The target was the molybdopterin synthase sulfur carrier subunit from an unclassified member of the Euryarchaeota.

Target sequence: MRVTVRLMGPYKRAAGIDGDVALDVREPTLGGVLEALAERFPEAGRKLRRSRGKIDPAVWVVLNDAVLRGATPAHAVKDGDRIAFVPIVGGGLR

Starting nanobody, numbered sequentially along the chain: QVQLVETGGGLVQPGGSLRLSCTASGFTFSSSLMTWYRQAPGKQRELVAVISGRDGLTNYTDSVRGRFTISRDNTKNMVYLQMNSLKPEDTAVYYCNVLWSTSWGQGTQVTVSS

The two are predicted to dock like this:
């Protein structure tokens, strides 16, 4: 399935991109999105994750227009979804 | 089509304050994640502040945290940026937008100089 991802701040800089990126995702979950992202942009993927595949608590995960509270890798994702990773703690938005 | 009009910029001395306003139309404002960006000369446009539509959650880049406040009025389709304790490094054209839009307004110039 295919999703659109927006990286911001340090994640955008780590990926070296200036716009949104389309990703082909095997597993229809946020974890699958993170794996696809790490394959294409290893440094950005590493920065978005903490231990054991958990999402960095210093980031908002925005699925379409909704901020996901307590987002986990198991959270379901559909074909055509748009996911933004917005830093939420100091230093992140730059 | 998305339309954004930024106002409230100006010339101010260091330590001063400005309040930016953004009028938005052409999309469902009340559920949209709204943003402020800035672009300094010779630099890429960067995200400054964000406010969600549902929960009113806010976040800021480090360099403005504690000095800038983003807010919104869903009844008027407006977003605001209150800028206090302004510094020369805040000098930029400021833009608002909705998260997924590729359309931009003209922006509003903020200049902080003694």
């Amino acid at each position: 399935m295919r999703v659109t991802v927006r990286l911001m701040g340090p994640y955008k800089r780590a990926a070296g991109i200036d716009g949104d990126v389309a990703l082909d995702v095997r597993e229809p979950t946020l974890g699958g999105v993170l794996e696809a992202l790490a394959e294409r942009f290893p440094e950005a993927g590493r920065k978005l994750r903490r231990s054991r595949g958990k999402i960095d608590p210093a980031v908002w995960v925005v699925l379409n227009d909704a901020v996901l509270r307590g987002a986990t890798p198991a959270h379901a994702v559909k074909d055509g979804d748009r996911i933004a990773f917005v830093p939420i703690v100091g230093g992140g938005l730059r | 089509q998305v339309q954004l009009v930024e106002t409230g910029g100006g010339l101010v001395q260091p330590g001063g304050s400005l309040r930016l306003s953004c009028t938005a139309s052409g999309f469902t404002f009340s559920s949209s994640l709204m943003t402020w960006y800035r672009q300094a000369p010779g630099k890429q446009r960067e995200l400054v502040a964000v406010i969600s539509g549902r929960d009113g959650l806010t976040n800021y880049t480090d360099s403005v945290r504690g000095r800038f406040t983003i807010s919104r009025d869903n009844t008027k389709n407006m977003v605001y940026l209150q800028m206090n304790s302004l510094k020369p490094e805040d000098t930029a054209v400021y833009y608002c937008n909705v998260l997924w839009s590729t359309s931009w307004g003209q922006g509003t110039q903020v200049t902080v100089s003694s």

All structures and binding effects here were computed, not measured, and could be mistaken.

The first mutant, W100I, was predicted to loosen the binder's grip. In the starting design, Trp100 of CDR3 lay against the target's Arg6, Arg82, Ile83 and Ala84 and hydrogen-bonded to the backbone of Asn64. With isoleucine, the binder could not be placed reliably. The smaller side chain probably could not cover this strand surface, and it lacked the indole's hydrogen-bond donor.

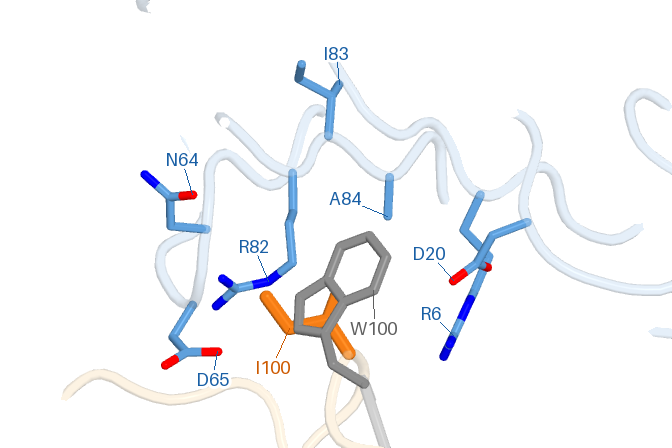
W100I is shown beside target Arg6, Asn64, Arg82 and Ala84, with the old side chain gray, the new one orange and target residues blue. These views use one predicted model apiece and draw its polar contacts as dashes; the text counts only contacts that most of the models share.

With S31T, D55V and L99V, the binder likely ranked below the running best, still the starting design. Ser31 in CDR1 had only grazed target Asp65, but Asp55 in CDR2 had formed a salt bridge with target Arg69. Leu99 in CDR3 had rested on target Val62 and made a backbone hydrogen bond to Arg6. The mutant had no dependable pose. Losing the charge or shortening the leucine could each have hurt, but the effects could not be separated.

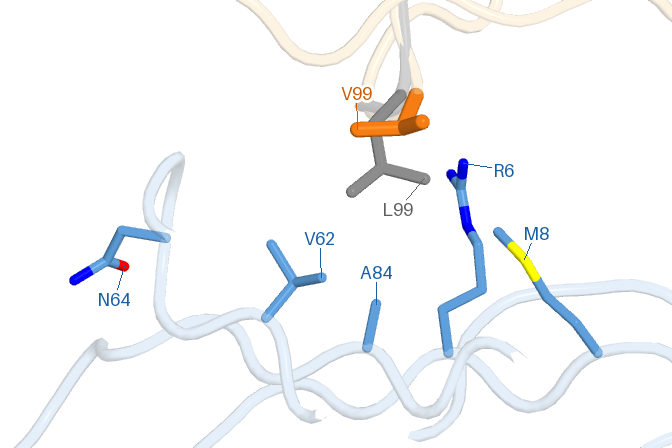
L99V is shown near target Arg6, Met8 and Val62, with the mutant laid onto the earlier design's pose.

The predicted outcome of S52H with L57F, both in CDR2, was a loss of engagement. His52 packed against target Val67, which the serine had hardly reached, and Phe57 sat on target Trp60 as the leucine had. Elsewhere, binder Leu99 lost its backbone hydrogen bond to Arg6. The two larger rings may have shifted the binder enough to disturb CDR3.

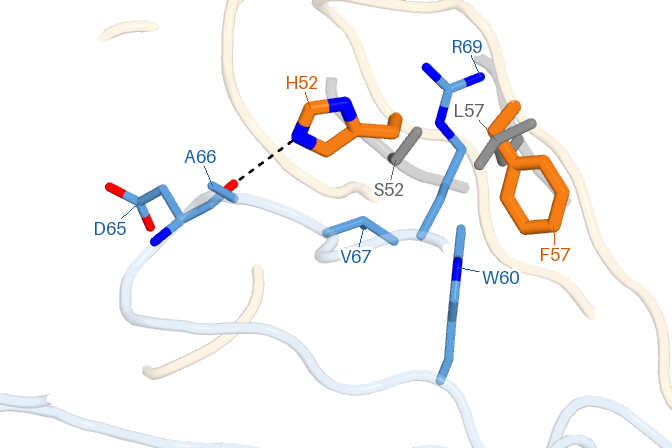
L57F and S52H are shown with target Trp60, Val67 and Arg69.

The modelled grip also slackened with L57M and W100I. These replaced the leucine on target Trp60 with a more flexible chain and again removed the tryptophan from the Arg6 and Arg82 patch. No convincing bound arrangement emerged. W100I had done the same alone, so little could be learned about methionine.

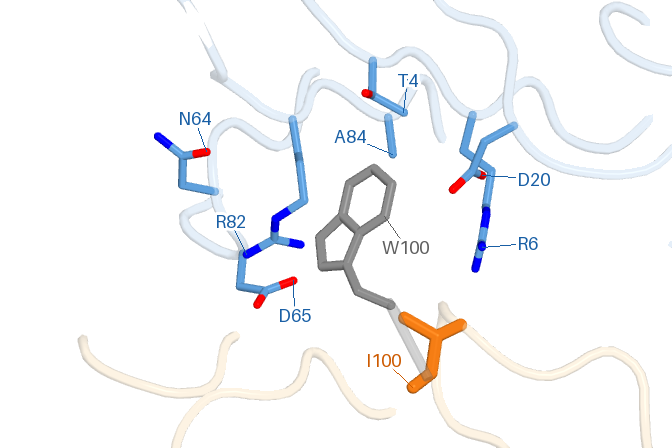
W100I is shown among target Thr4, Arg6, Arg82 and Ala84.

Carrying S52N, W100F and S101P, the binder was expected to fall below the running best. Ser52 had only brushed target Val67, and Ser101 had made no lasting contact, leaving Trp100 as the main interface residue changed. The mutant's position on the target was uncertain. Phenylalanine kept a ring but gave up area and a hydrogen-bond donor, while proline may have constrained CDR3. No single mutation could be blamed.

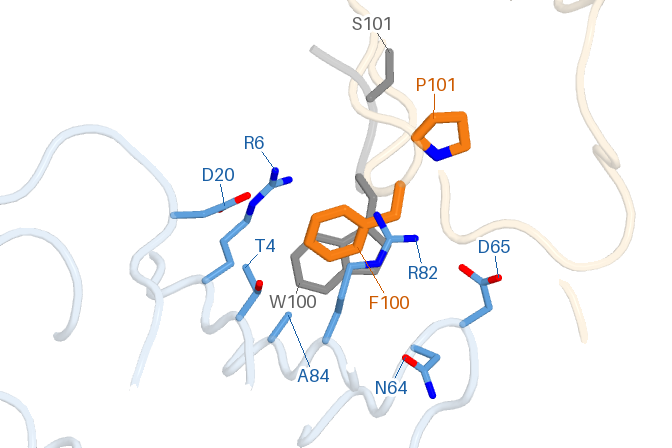
W100F and S101P are shown near target Arg6, Asn64 and Arg82, with the mutant laid onto the earlier design's pose.

For S32T with L57V, the computed outcome was an improvement. Thr32 in CDR1 lightly touched target Asp65, where serine had made no steady contact, and Val57 kept the packing on target Trp60. In CDR3, Leu99 and Trp100 gained backbone hydrogen bonds to Asp65, while Trp100 gave up its bond to Asn64. The pair may have let the binder settle more snugly against this target loop, though neither mutation was tested alone. Both were carried forward in the new running best.

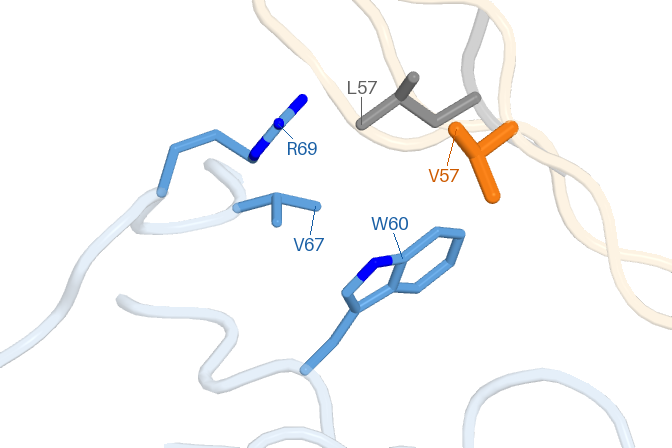
L57V is shown with target Trp60, Val67 and Arg69.

The D55N mutant's grip was predicted to weaken. Asp55 had paired with target Arg69, whereas asparagine, similar in shape but neutral, held no steady contact. The charge therefore seemed to matter in this version of CDR2, perhaps partly because it offset the binder's own Arg54 next door.

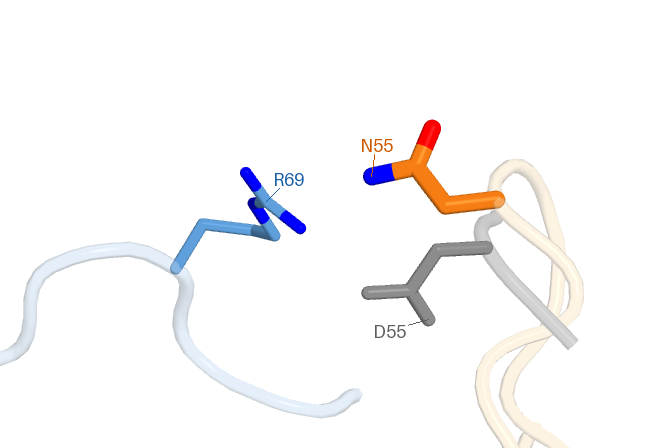
D55N is shown beside target Arg69.

S52R likely placed the binder below the running best. Ser52 by now packed on target Trp60, and arginine kept that contact and extended to Val67. Binder Leu33 also gained packing on target Val62, and binder Glu46 formed a salt bridge with target Arg94. However, Arg52 brought a positive charge close to target Arg69, and the repulsion plausibly outweighed those gains.

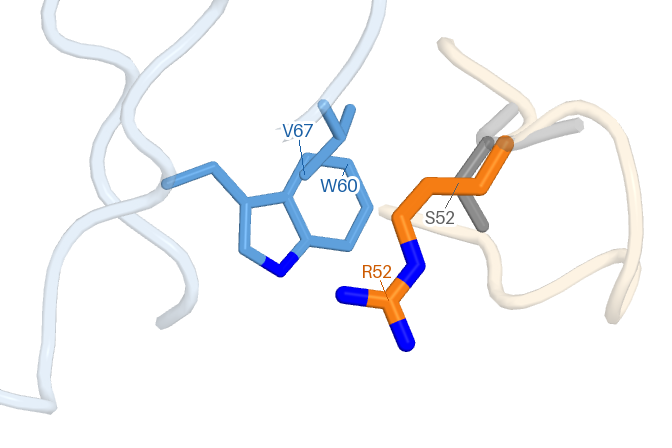
S52R is shown against target Trp60 and Val67.

G53P with T102R came out as a predicted loss. Pro53 in CDR2 packed on target Val67, where glycine had offered no steady contact, and position 102 in CDR3 stayed clear of the target with either residue. These contacts did not explain the result.

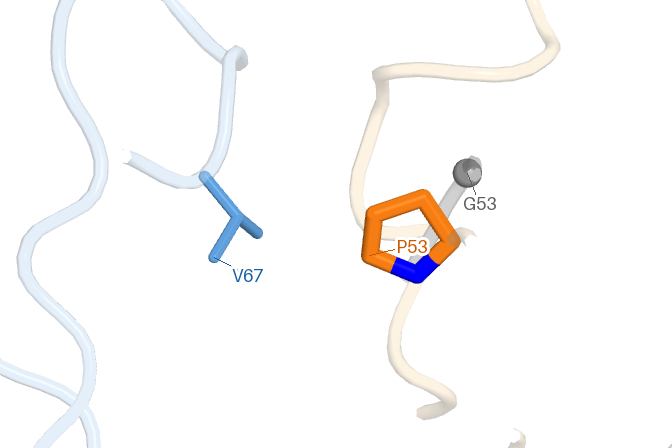
G53P is shown next to target Val67.

With R54F and T102R, the modelled grip neither tightened nor loosened appreciably. Binder Arg54 had packed against target Arg69 despite their like charges. Phe54 kept the packing, removed the repulsion and reached Val67 too, while Arg102 remained out of contact. The chemistry looked favorable but brought no clear gain, and the pair was not adopted.

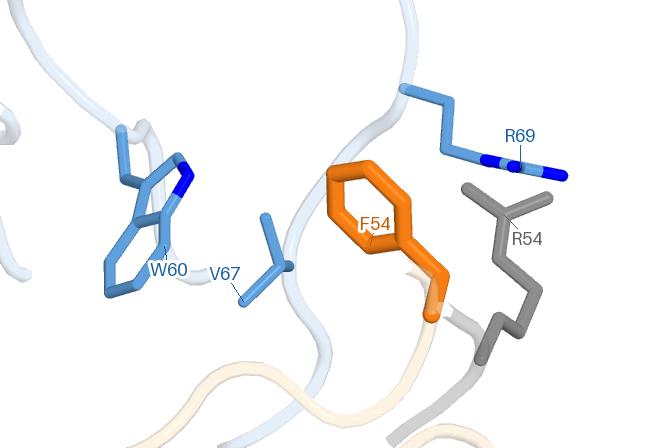
R54F is shown with target Trp60, Val67 and Arg69.

With T32S, S52T and D55G, the binder was predicted to rank beneath the running best. Thr52 still lay on target Trp60, but Ser32 lost the light touch on Asp65 and Gly55 lost the salt bridge to Arg69. Binder Leu33 lost both its backbone hydrogen bond with Asp65 and its packing on Val67, and binder Val50 came off target Leu93. Trp100 regained its bond to Asn64. Removing the charge at 55 had already been costly alone and probably contributed here.

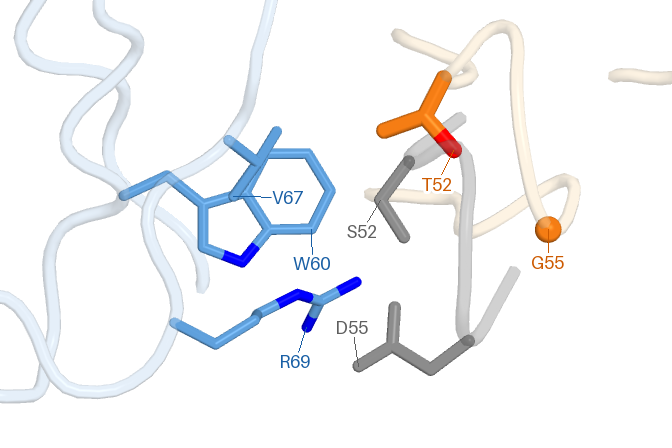
S52T and D55G are shown near target Trp60, Val67 and Arg69.

For T102R alone, the computed outcome was essentially no change. Neither threonine nor arginine made a steady contact with the target, which fitted a tolerant position outside the interface. This suggested that proline had been the liability in the earlier G53P and T102R pair.

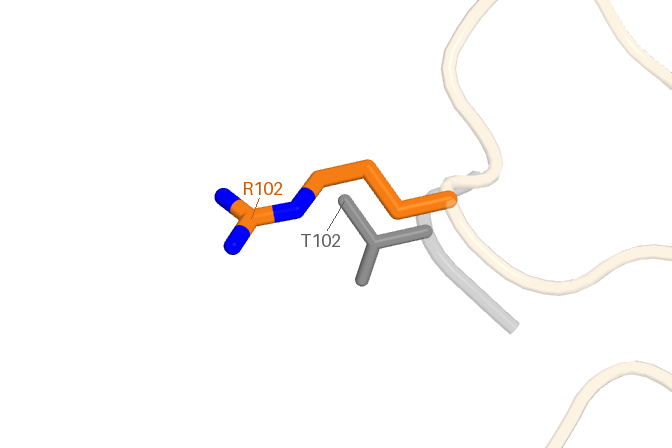
T102R is shown with no target residue close enough to be drawn.

Together, G53P, R54F and T102R tightened the predicted grip. Pro53 packed on target Val67, and Phe54 covered Val67 and Arg69 without the former charge repulsion. In CDR1, Ser31 gained a backbone-to-backbone hydrogen bond with Val67, and Thr32 packed on Asp65. There were costs in CDR3: Arg102 approached the like-charged target Arg82, Leu99 left Met8, and Trp100 lost its packing on Asn64 and a backbone hydrogen bond to Arg82.

Neither G53P nor R54F had helped when paired only with T102R, so the two appeared to depend on each other. Proline may have fixed a loop shape that paid off only with phenylalanine beside it. This triple mutant became the running best.

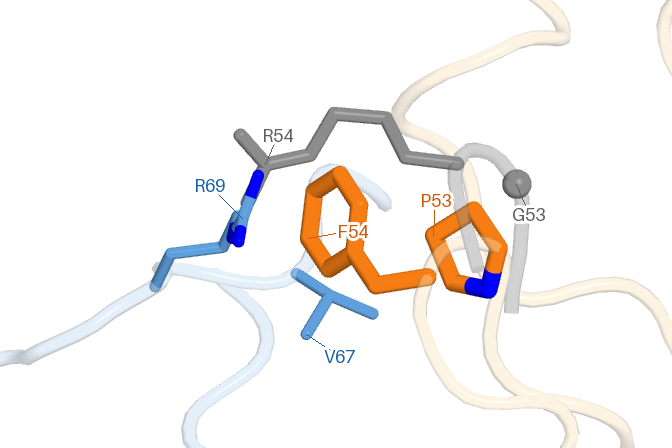
R54F and G53P are shown against target Val67 and Arg69.

With N59T and L99M, the binder likely ranked far below the running best. Asn59 in CDR2 had hydrogen-bonded to the backbone of target Pro87 and Gly90 and packed on Leu93, whereas the shorter threonine only packed on Val89. Met99 kept the backbone bonds to target Arg6 and Asp65 but traded Val62 for packing on Arg6, Met8 and Ala84. Trp100 recovered its backbone bond to Arg82, while Leu33 lost its own to Asp65. Releasing the target's C-terminal segment was a plausible cause, though methionine may have shared responsibility.

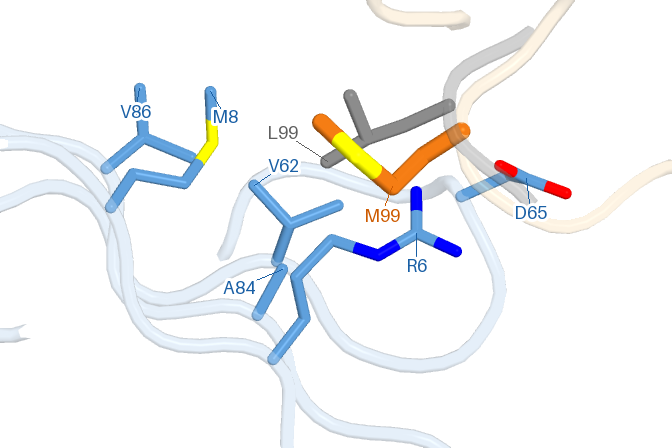
L99M is shown among target Arg6, Met8, Val62 and Ala84.

The predicted outcome of S31K, P53I and D55T was a large loss. Ser31 and Pro53 had both engaged target Val67, through a backbone hydrogen bond and packing respectively, while Asp55 no longer had a steady contact. No trustworthy pose was found for the mutant. A long, charged lysine and the removal of proline's constraint may have unsettled both loops around Val67, but their separate effects were unknown.

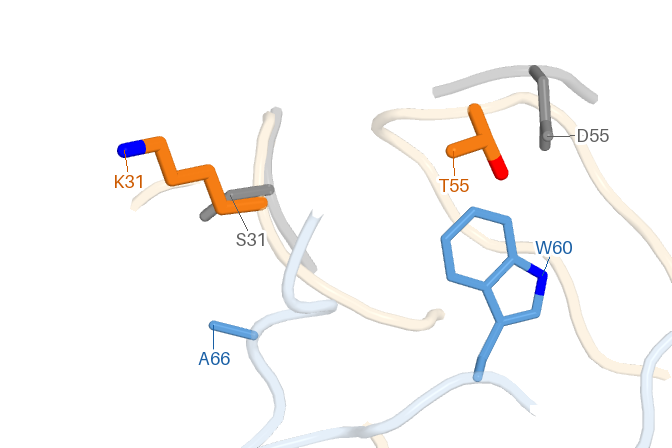
S31K and D55T are shown near target Trp60 and Ala66, with the mutant laid onto the earlier design's pose.

S52N by itself was predicted to strengthen the grip, and it was kept. Asn52 packed on target Trp60 just as serine had, so the contacts offered no clear explanation. A modestly larger, neutral amide may have fitted the ring better without the charge arginine had introduced. Its earlier poor showing had come in a different background, alongside W100F and S101P.

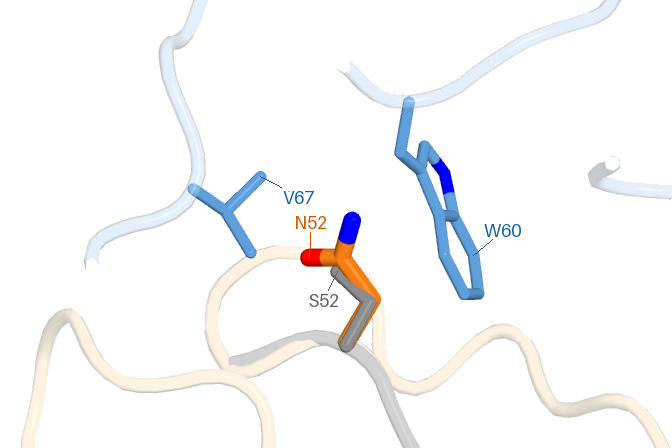
S52N is shown beside target Trp60 and Val67.

That mutant was the best design overall, carrying S32T, S52N, G53P, R54F, L57V and T102R. It was predicted to bind far better than the starting nanobody, with moderate confidence in the modelled interface.

Final sequence: QVQLVETGGGLVQPGGSLRLSCTASGFTFSSTLMTWYRQAPGKQRELVAVINPFDGVTNYTDSVRGRFTISRDNTKNMVYLQMNSLKPEDTAVYYCNVLWSRSWGQGTQVTVSS

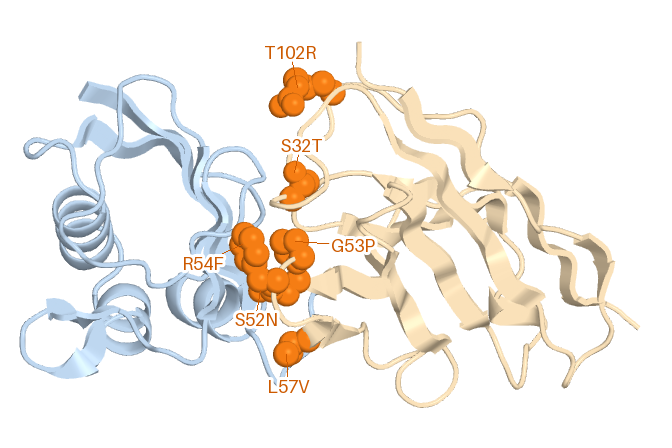
The whole final complex is shown with the target pale blue, the binder pale orange and the side chains that differ from the start as orange spheres.

Overall, the predictions favored a binder that covered the target's strands and held the loop from Asp65 to Arg69. Tryptophan at binder position 100 spanned target Thr4, Arg6 and Arg82 to Ala84, with Leu99 beside it on Val62. Target Trp60 was best surrounded by aliphatic side chains at 33, 50 and 57 and a neutral asparagine at 52. The loop took backbone hydrogen bonds from binder positions 31, 33, 99 and 100, along with packing from Thr32 and from proline and phenylalanine together at 53 and 54. Asn59 bonded to the backbone of the target's C-terminal segment, where Leu47 and Val50 packed on Leu93.

The models argued against shrinking Trp100, adding positive charge near target Arg69, or neutralizing Asp55 while it paired with that arginine. Replacing Asn59 and Leu99 together, or Ser31, Pro53 and Asp55 together, was especially costly. Position 102 tolerated arginine but showed no benefit from it alone.